# Tuning a helical minibinder against an EssD-like domain

The target was an EssD-like domain-containing protein from Sphingomonadales, annotated as a type VII secretion system protein.

Target sequence: MRHVTRNGYDYEIDAGGRTRKVSGDLDTTQTPLRSRTAQVQAGGSDRRSSDDGGHYIAARFNGPTDAFNHFAQDANFNRGRYRALEDEWARDKKTGNSVFVKIMPVYKGTSQRPSSLNIWFTVNGHLKSAKLPNESGKIQHEK

Starting minibinder, 85 residues: MPSALEEFIDLREEFIYHLEEDLENFLEEVEQNRKDGASDADYRQAFRNYRRNIRYTIKYKLEEFSELLGNATPEERADIAAFLQ

Structure prediction before any mutation:
Amino acid sequence: MRHVTRNGYDYEIDAGGRTRKVSGDLDTTQTPLRSRTAQVQAGGSDRRSSDDGGHYIAARFNGPTDAFNHFAQDANFNRGRYRALEDEWARDKKTGNSVFVKIMPVYKGTSQRPSSLNIWFTVNGHLKSAKLPNESGKIQHEK
Amino acid sequence: MPSALEEFIDLREEFIYHLEEDLENFLEEVEQNRKDGASDADYRQAFRNYRRNIRYTIKYKLEEFSELLGNATPEERADIAAFLQ
């Protein structure tokens, strides 16, 4: 397992180059940066034609542009449920709260495309969690 | 706990933010096409990507607004209506 820290986020990357864990305190004080190459290449041969090059840690939270911060993400999931969660985190940051996140992608076999994300997050020390399939689904509002 | 009006204002701000992000992504794609000497077909594809992205943004934000209003009391709906005047 390889460990990398970038932009204040800690990554664990397996021998196959798959991100197994990312964690850190969300940072909204930086100008967002994006890498089109990392977005386009996410998931390699396991990427579906309809996938987005999604971010584990969004650019709005100073997510690094490195490949290990990207995954082949179902576009419906990216723009629906995952975006809604990121919007909740952004609201919490705007009100002055600290937000810590831990994301653990789940894989089937040797696939480079995660099948789901296990997410834990704390707002001022109060723990919440979600298990989100990397598939199409209706938006659910987070409480 | 946020009021229905506070949630409405947050949803509106998020909608604007995501629409602006969709536009900025489009402008970045157009600028990269220009730097690469891209074909007319590549510019048309950039526009199609933008159209698709804003349709997703609208679809999901409308779902969020619909859920908020569907859960709101008549008093909460009146608060939102008054704010919009």

The site was largely helical and rich in basic residues, including target R34, R60, R79, R83, R91 and K94, with the acidic D87 among them. The binder faced it with helices 1 and 2. Each step mutated the parent, meaning the best design so far. All structures and outcomes described here were predicted by computation, and none was measured.

## Step 1: E14F

E14F lowered the predicted affinity. In the parent, E14 on helix 1 formed a salt bridge with target R91 and lay against D87 despite their shared negative charge. The variant could not be placed confidently, but losing the bridge probably cost more than relieving the repulsion gained.

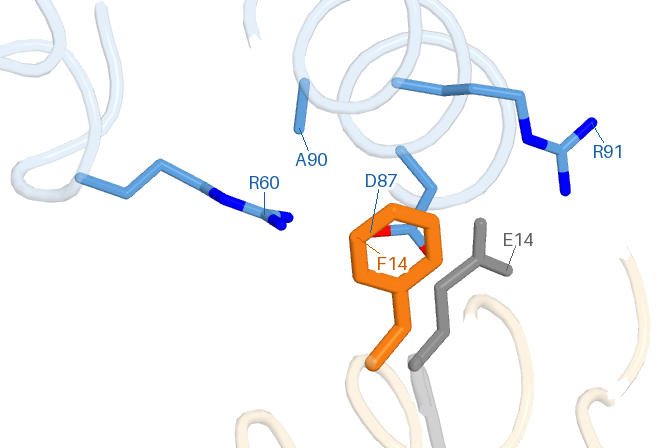
E14F, with the old side chain gray, the new one orange, and target R60, D87, A90 and R91 blue. Only one of the repeated predictions is pictured each time, with dashes for its possible hydrogen bonds; some don't hold up in repeat predictions, and the text doesn't count them.

## Step 2: Y60T

The Y60T variant ranked worse than the parent. Binder Y60, on helix 2, had hydrogen-bonded to target N76 and rested against R79, G80 and I139. Threonine is probably too short to span that patch, although no reliable pose emerged to confirm this.

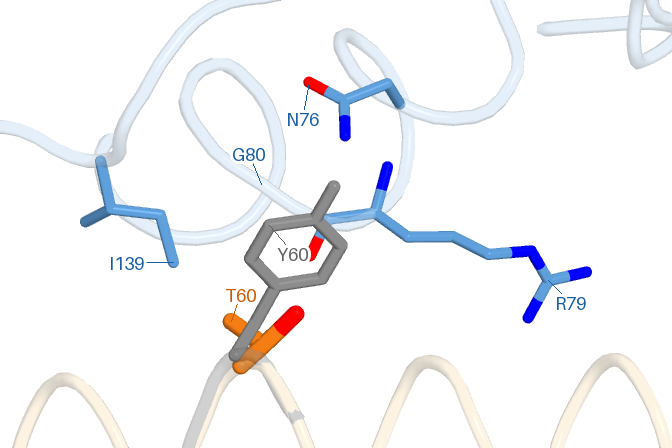
Y60T laid onto the parent's pose, beside target N76, R79, G80 and I139.

## Step 3: A81G

A81G left the ranking about the same, and the parent was retained. Neither alanine nor glycine at this helix 3 position made a lasting contact with the target, consistent with the neutral result.

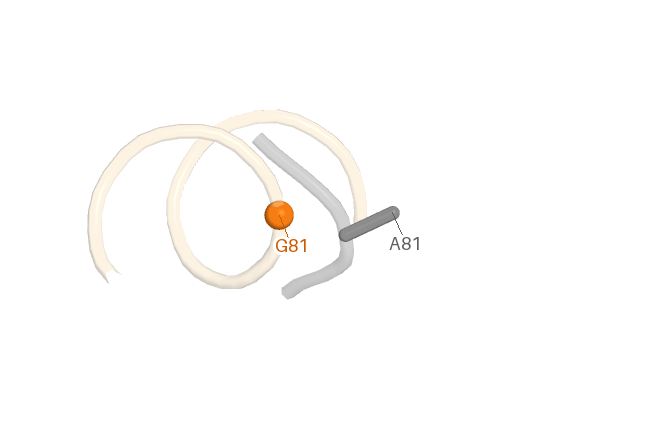
A81G, with no target residue close enough to draw.

## Step 4: Y60R

Y60R gave a poorer predicted binder, and its placement was uncertain. Arginine has the length that threonine lacked, but it replaces the aromatic ring with a positive charge near target R79. Reach alone was apparently insufficient.

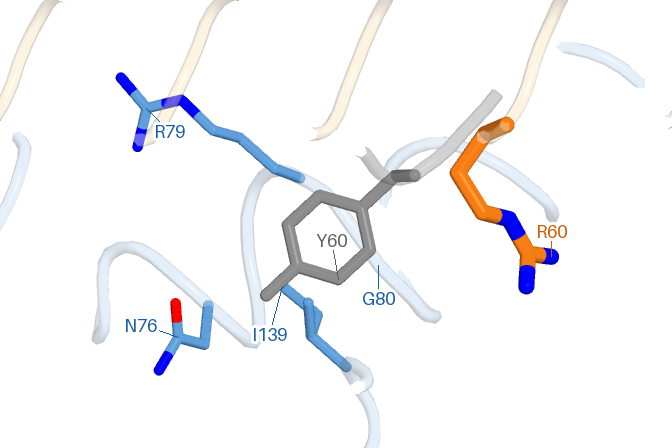
Y60R with target N76, R79, G80 and I139.

## Step 5: E14Y, N53W and Y56E

Together, E14Y, N53W and Y56E ranked far worse. Binder E14 had paired with target R91, while N53 and Y56 on helix 2 both lay against R79, with N53 also hydrogen-bonding to it. Contacts with two arginines were thus at stake, but the model gave no dependable pose and the blame could not be divided.

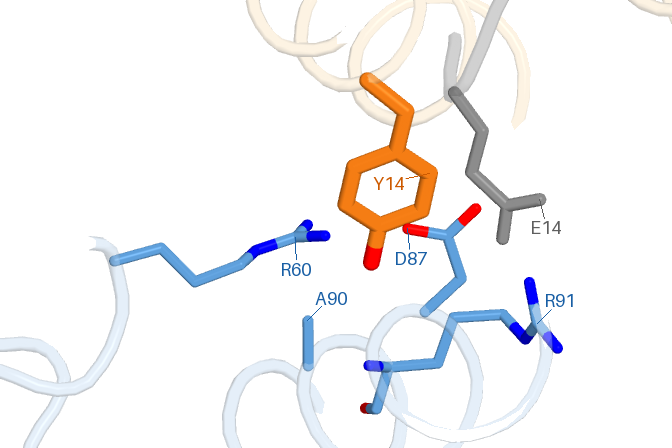
E14Y with target R60, D87, A90 and R91.

## Step 6: H18M, E28W and Y56W

The calculation strongly disfavored the combination of H18M, E28W and Y56W. On helix 1, H18 had touched target R83 and hydrogen-bonded to D87, whereas E28 only grazed R34. Methionine cannot replace that bond, and tryptophan may have fitted poorly where binder Y56 met target R79. Without a trustworthy pose, either explanation remained tentative.

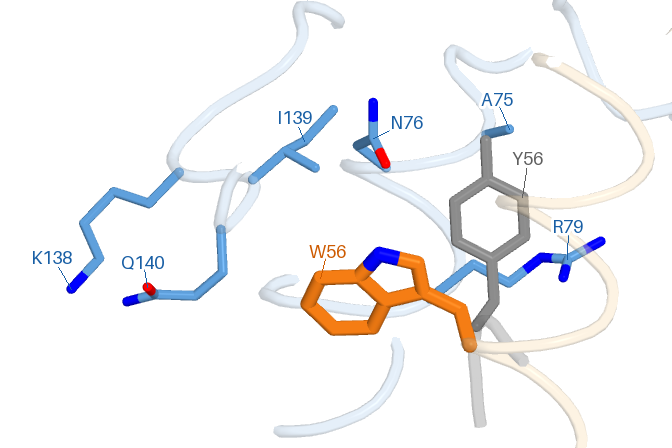
Y56W with nearby target residues, including A75, N76, R79 and I139.

## Step 7: Y17Q

With Y17Q, the design was predicted to bind worse. Y17 on helix 1 had leaned on target R60. An aromatic ring offers arginine a broad, flat surface that glutamine probably could not match, though the new contacts were unresolved.

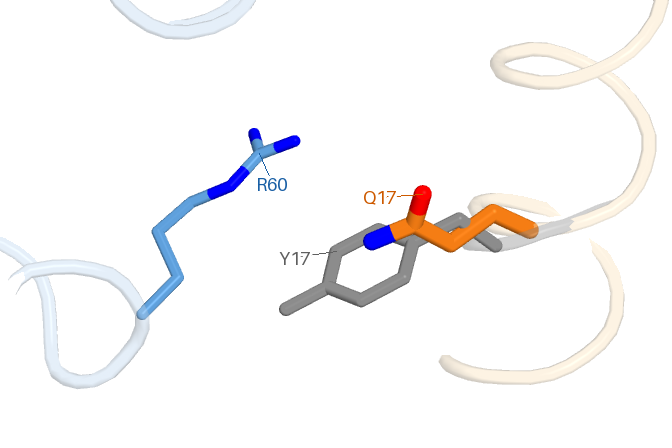
Y17Q beside target R60.

## Step 8: E14D

Predicted affinity fell with E14D, and the variant had no well-defined pose. Aspartate keeps the charge but is one methylene shorter, which suggests that the salt bridge to target R91 depended on reach as well as charge.

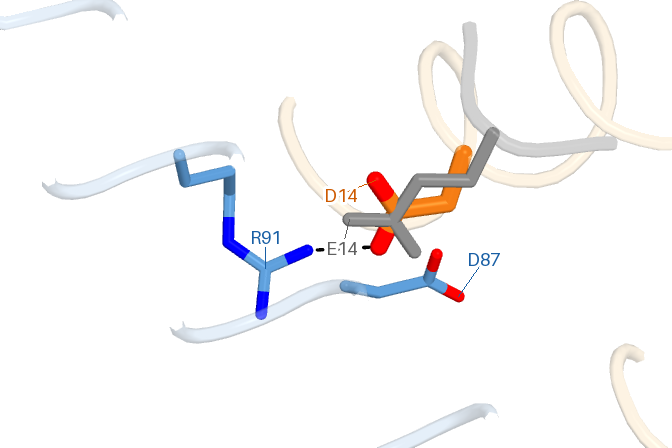
E14D with target D87 and R91.

## Step 9: E14N

E14N also ranked worse. Asparagine is short and neutral, so it would ease the repulsion from target D87 while giving up the bridge to R91. The complex was not modelled confidently, but the result again pointed to the value of that bridge.

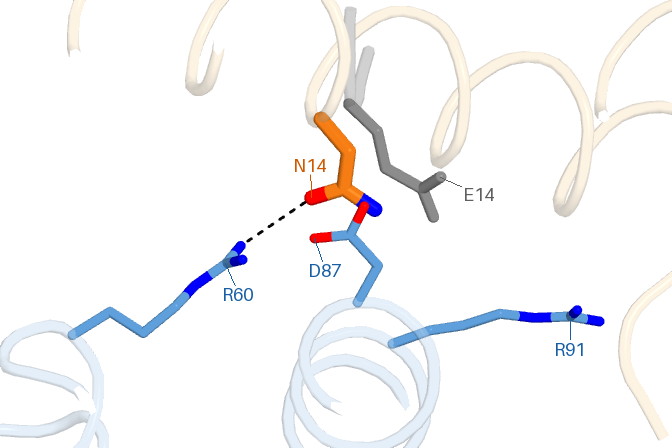
E14N with target R60, D87 and R91.

## Step 10: H18E

H18E produced a far poorer predicted binder, with no reliable placement. An acid might seem suited to target R83, but binder H18 had also hydrogen-bonded to D87. Glutamate probably turned that bond into a repulsion, a reminder that immediate neighbors can matter more than a site's overall charge.

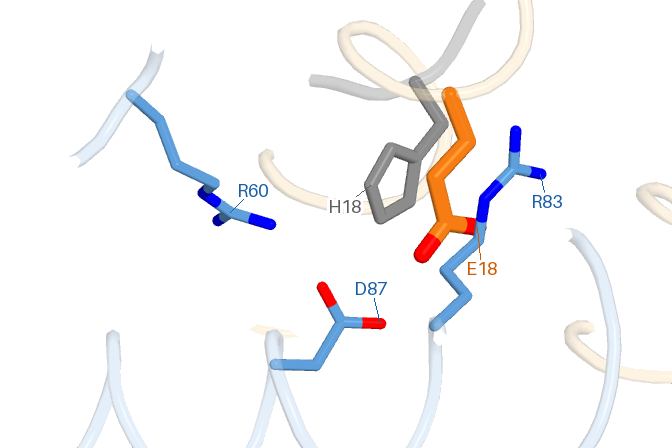
H18E with target R60, R83 and D87.

## Step 11: G70A

G70A ranked better, and this variant became the parent. Position 70 on helix 2 had no persistent target contact before or after, so the contacts did not explain the gain. Alanine favors helices more than glycine does and may have steadied the fold.

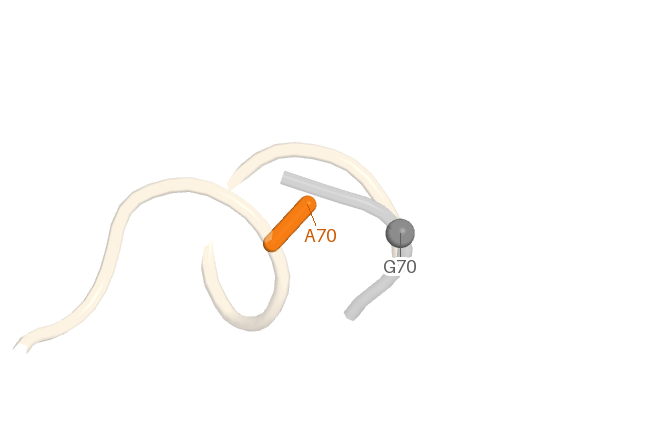
G70A, with no target residue near enough to show.

## Step 12: D10N, E14D and D22A

Predicted affinity was far lower with D10N, E14D and D22A than for the new parent. All three helix 1 acids had formed salt bridges: D10 with target K94, E14 with R91, and D22 with R79 and R83. Removing two charges and shortening the remaining side chain plausibly undid this pairing, although the variant's pose was uncertain.

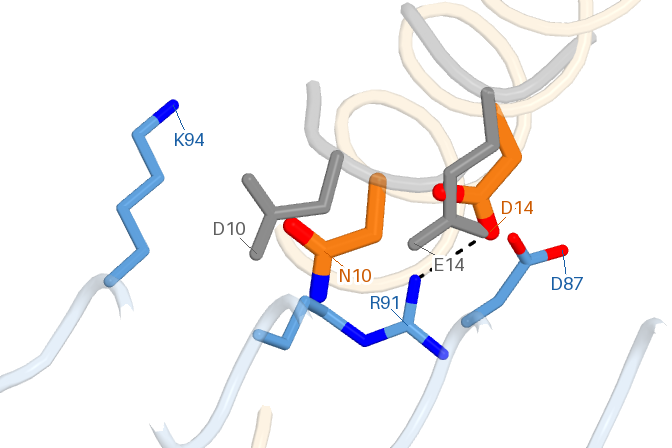
E14D and D10N with target D87, R91 and K94.

## Step 13: Y60S

Y60S was strongly disfavored by the calculation. In this parent, Y60 covered target N76, R79 and G80 and kept its hydrogen bond to N76. No convincing pose was found, but serine's hydroxyl probably sits too close to the backbone to stand in for tyrosine's, and it brings no ring for packing.

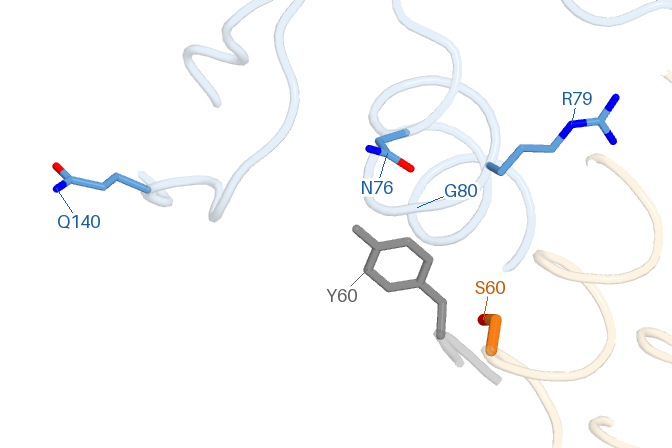
Y60S with target N76, R79, G80 and Q140.

## Step 14: H18R, R52F and N53D

The variant carrying H18R, R52F and N53D was predicted to bind far worse. Binder H18 had hydrogen-bonded to both target R83 and D87, R52 had brushed S50 and A75, and N53 had rested on R79. An arginine at position 18 might be repelled by R83, but the new geometry was unresolved and no mutation was isolated.

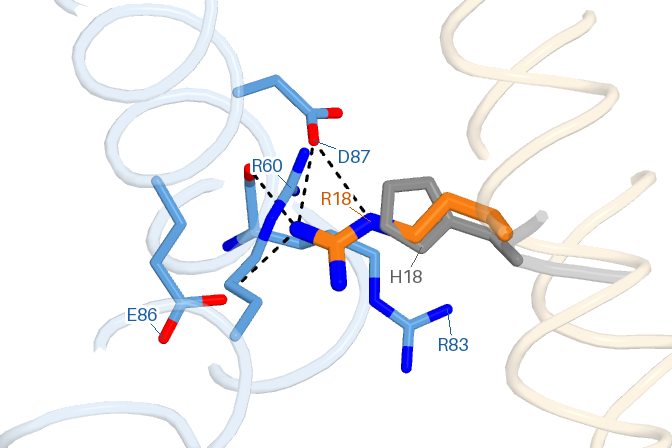
H18R with target R60, R83, E86 and D87.

## Step 15: E14F

E14F, now made on the G70A parent, ranked far worse. As before, it removed the acid that paired with target R91 and left no dependable pose. The improved parent apparently still relied on that salt bridge.

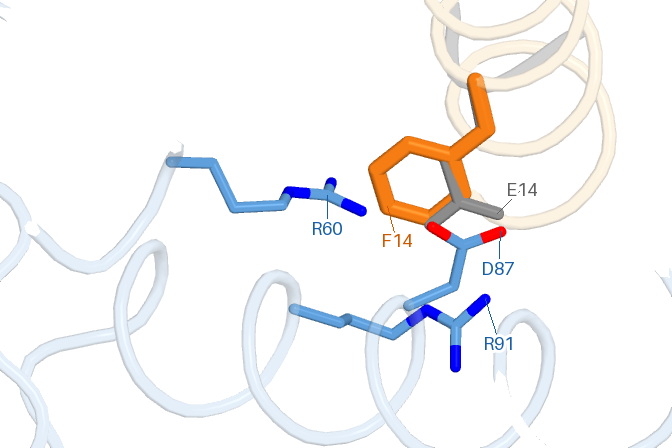
E14F with target R60, D87 and R91.

## Step 16: Y60I

Y60I lowered the predicted affinity. Isoleucine settled against target I139 but lost tyrosine's contacts with N76, R79 and G80. Elsewhere, binder Y56 lost its packing against target A75 and N76, while binder N25 gained a backbone hydrogen bond to R36. The new contacts seemingly did not repay the losses along helix 2.

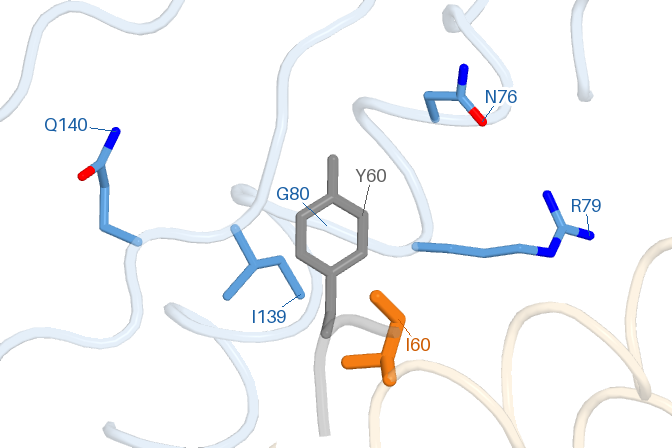
Y60I with target N76, R79, G80, I139 and Q140.

## Step 17: D22Q

D22Q made a much poorer predicted binder, whose position on the target was unclear. Binder D22 had bridged target R79 and R83. Glutamine can form hydrogen bonds but cannot offset two neighboring positive charges, the likely reason for the drop.

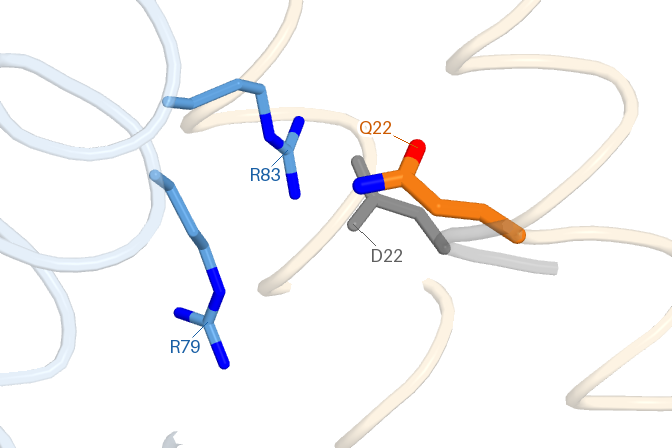
D22Q with target R79 and R83.

## Step 18: E28M

E28M ranked far better and was carried forward alongside G70A. On helix 1, E28 had only skimmed target R36, whereas methionine packed against R36 and Q39. Arginine and glutamine have hydrocarbon stems beneath their polar tips, and a flexible nonpolar side chain may have suited these better than an acid that formed no salt bridge.

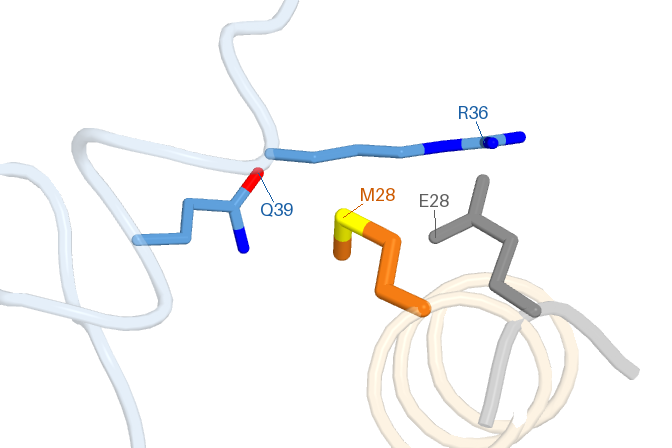
E28M with target R36 and Q39.

## Step 19: K35Q, K59R and E63Q

K35Q, K59R and E63Q together raised the predicted affinity, and all were kept. None of the old residues had engaged the target consistently. Now Q35 on helix 1 hydrogen-bonded to target R36, while on helix 2, R59 lay against I139 and Q63 lightly touched Q140. Binder M28 also reached target R34, and binder R52 hydrogen-bonded to the backbone of S50. Replacing a positive charge near R36 may have helped, but the gain could be credited only to the set.

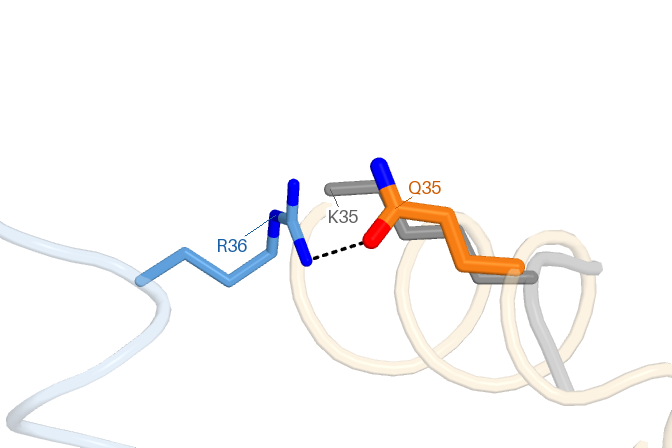
K35Q beside target R36.

## The final design

The best design carried E28M, K35Q, K59R, E63Q and G70A. It ranked far better than the start, and its interface was predicted with confidence.

Final sequence: MPSALEEFIDLREEFIYHLEEDLENFLMEVEQNRQDGASDADYRQAFRNYRRNIRYTIRYKLQEFSELLANATPEERADIAAFLQ

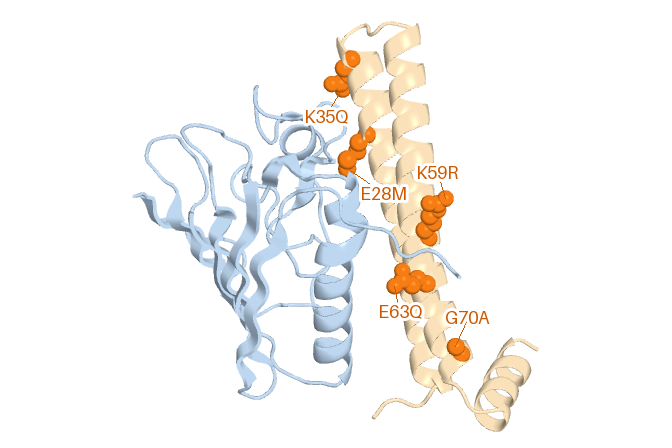
The final complex, with the target pale blue, the binder pale orange, and side chains that differ from the start as orange spheres.

## What this target wants from a binder

The predictions favored acids on helix 1 placed to meet the target's basic residues: D10 and E13 with K94, E14 with R91, E21 with R34 and R83, and D22 with R79 and R83. Single mutations supported glutamate's length and charge at position 14 and a negative charge at 22. Histidine was favored at 18, where it could hydrogen-bond to both target R83 and D87.

Tyrosine was preferred at binder position 17, against target R60, and at 60, across N76, R79, G80 and I139. Binder Y56 shared part of the latter patch but was never changed alone. The largest predicted gain came from methionine at 28, against target R36 and Q39. Alanine at 70 was favored without steady target contact, and Q35, R59 and Q63 were favored as a group.

The calculations argued against shortening or neutralizing the bridging acids at 14 and 22, placing an acid at 18 beside target D87, and trading the tyrosines for the non-aromatic side chains tried.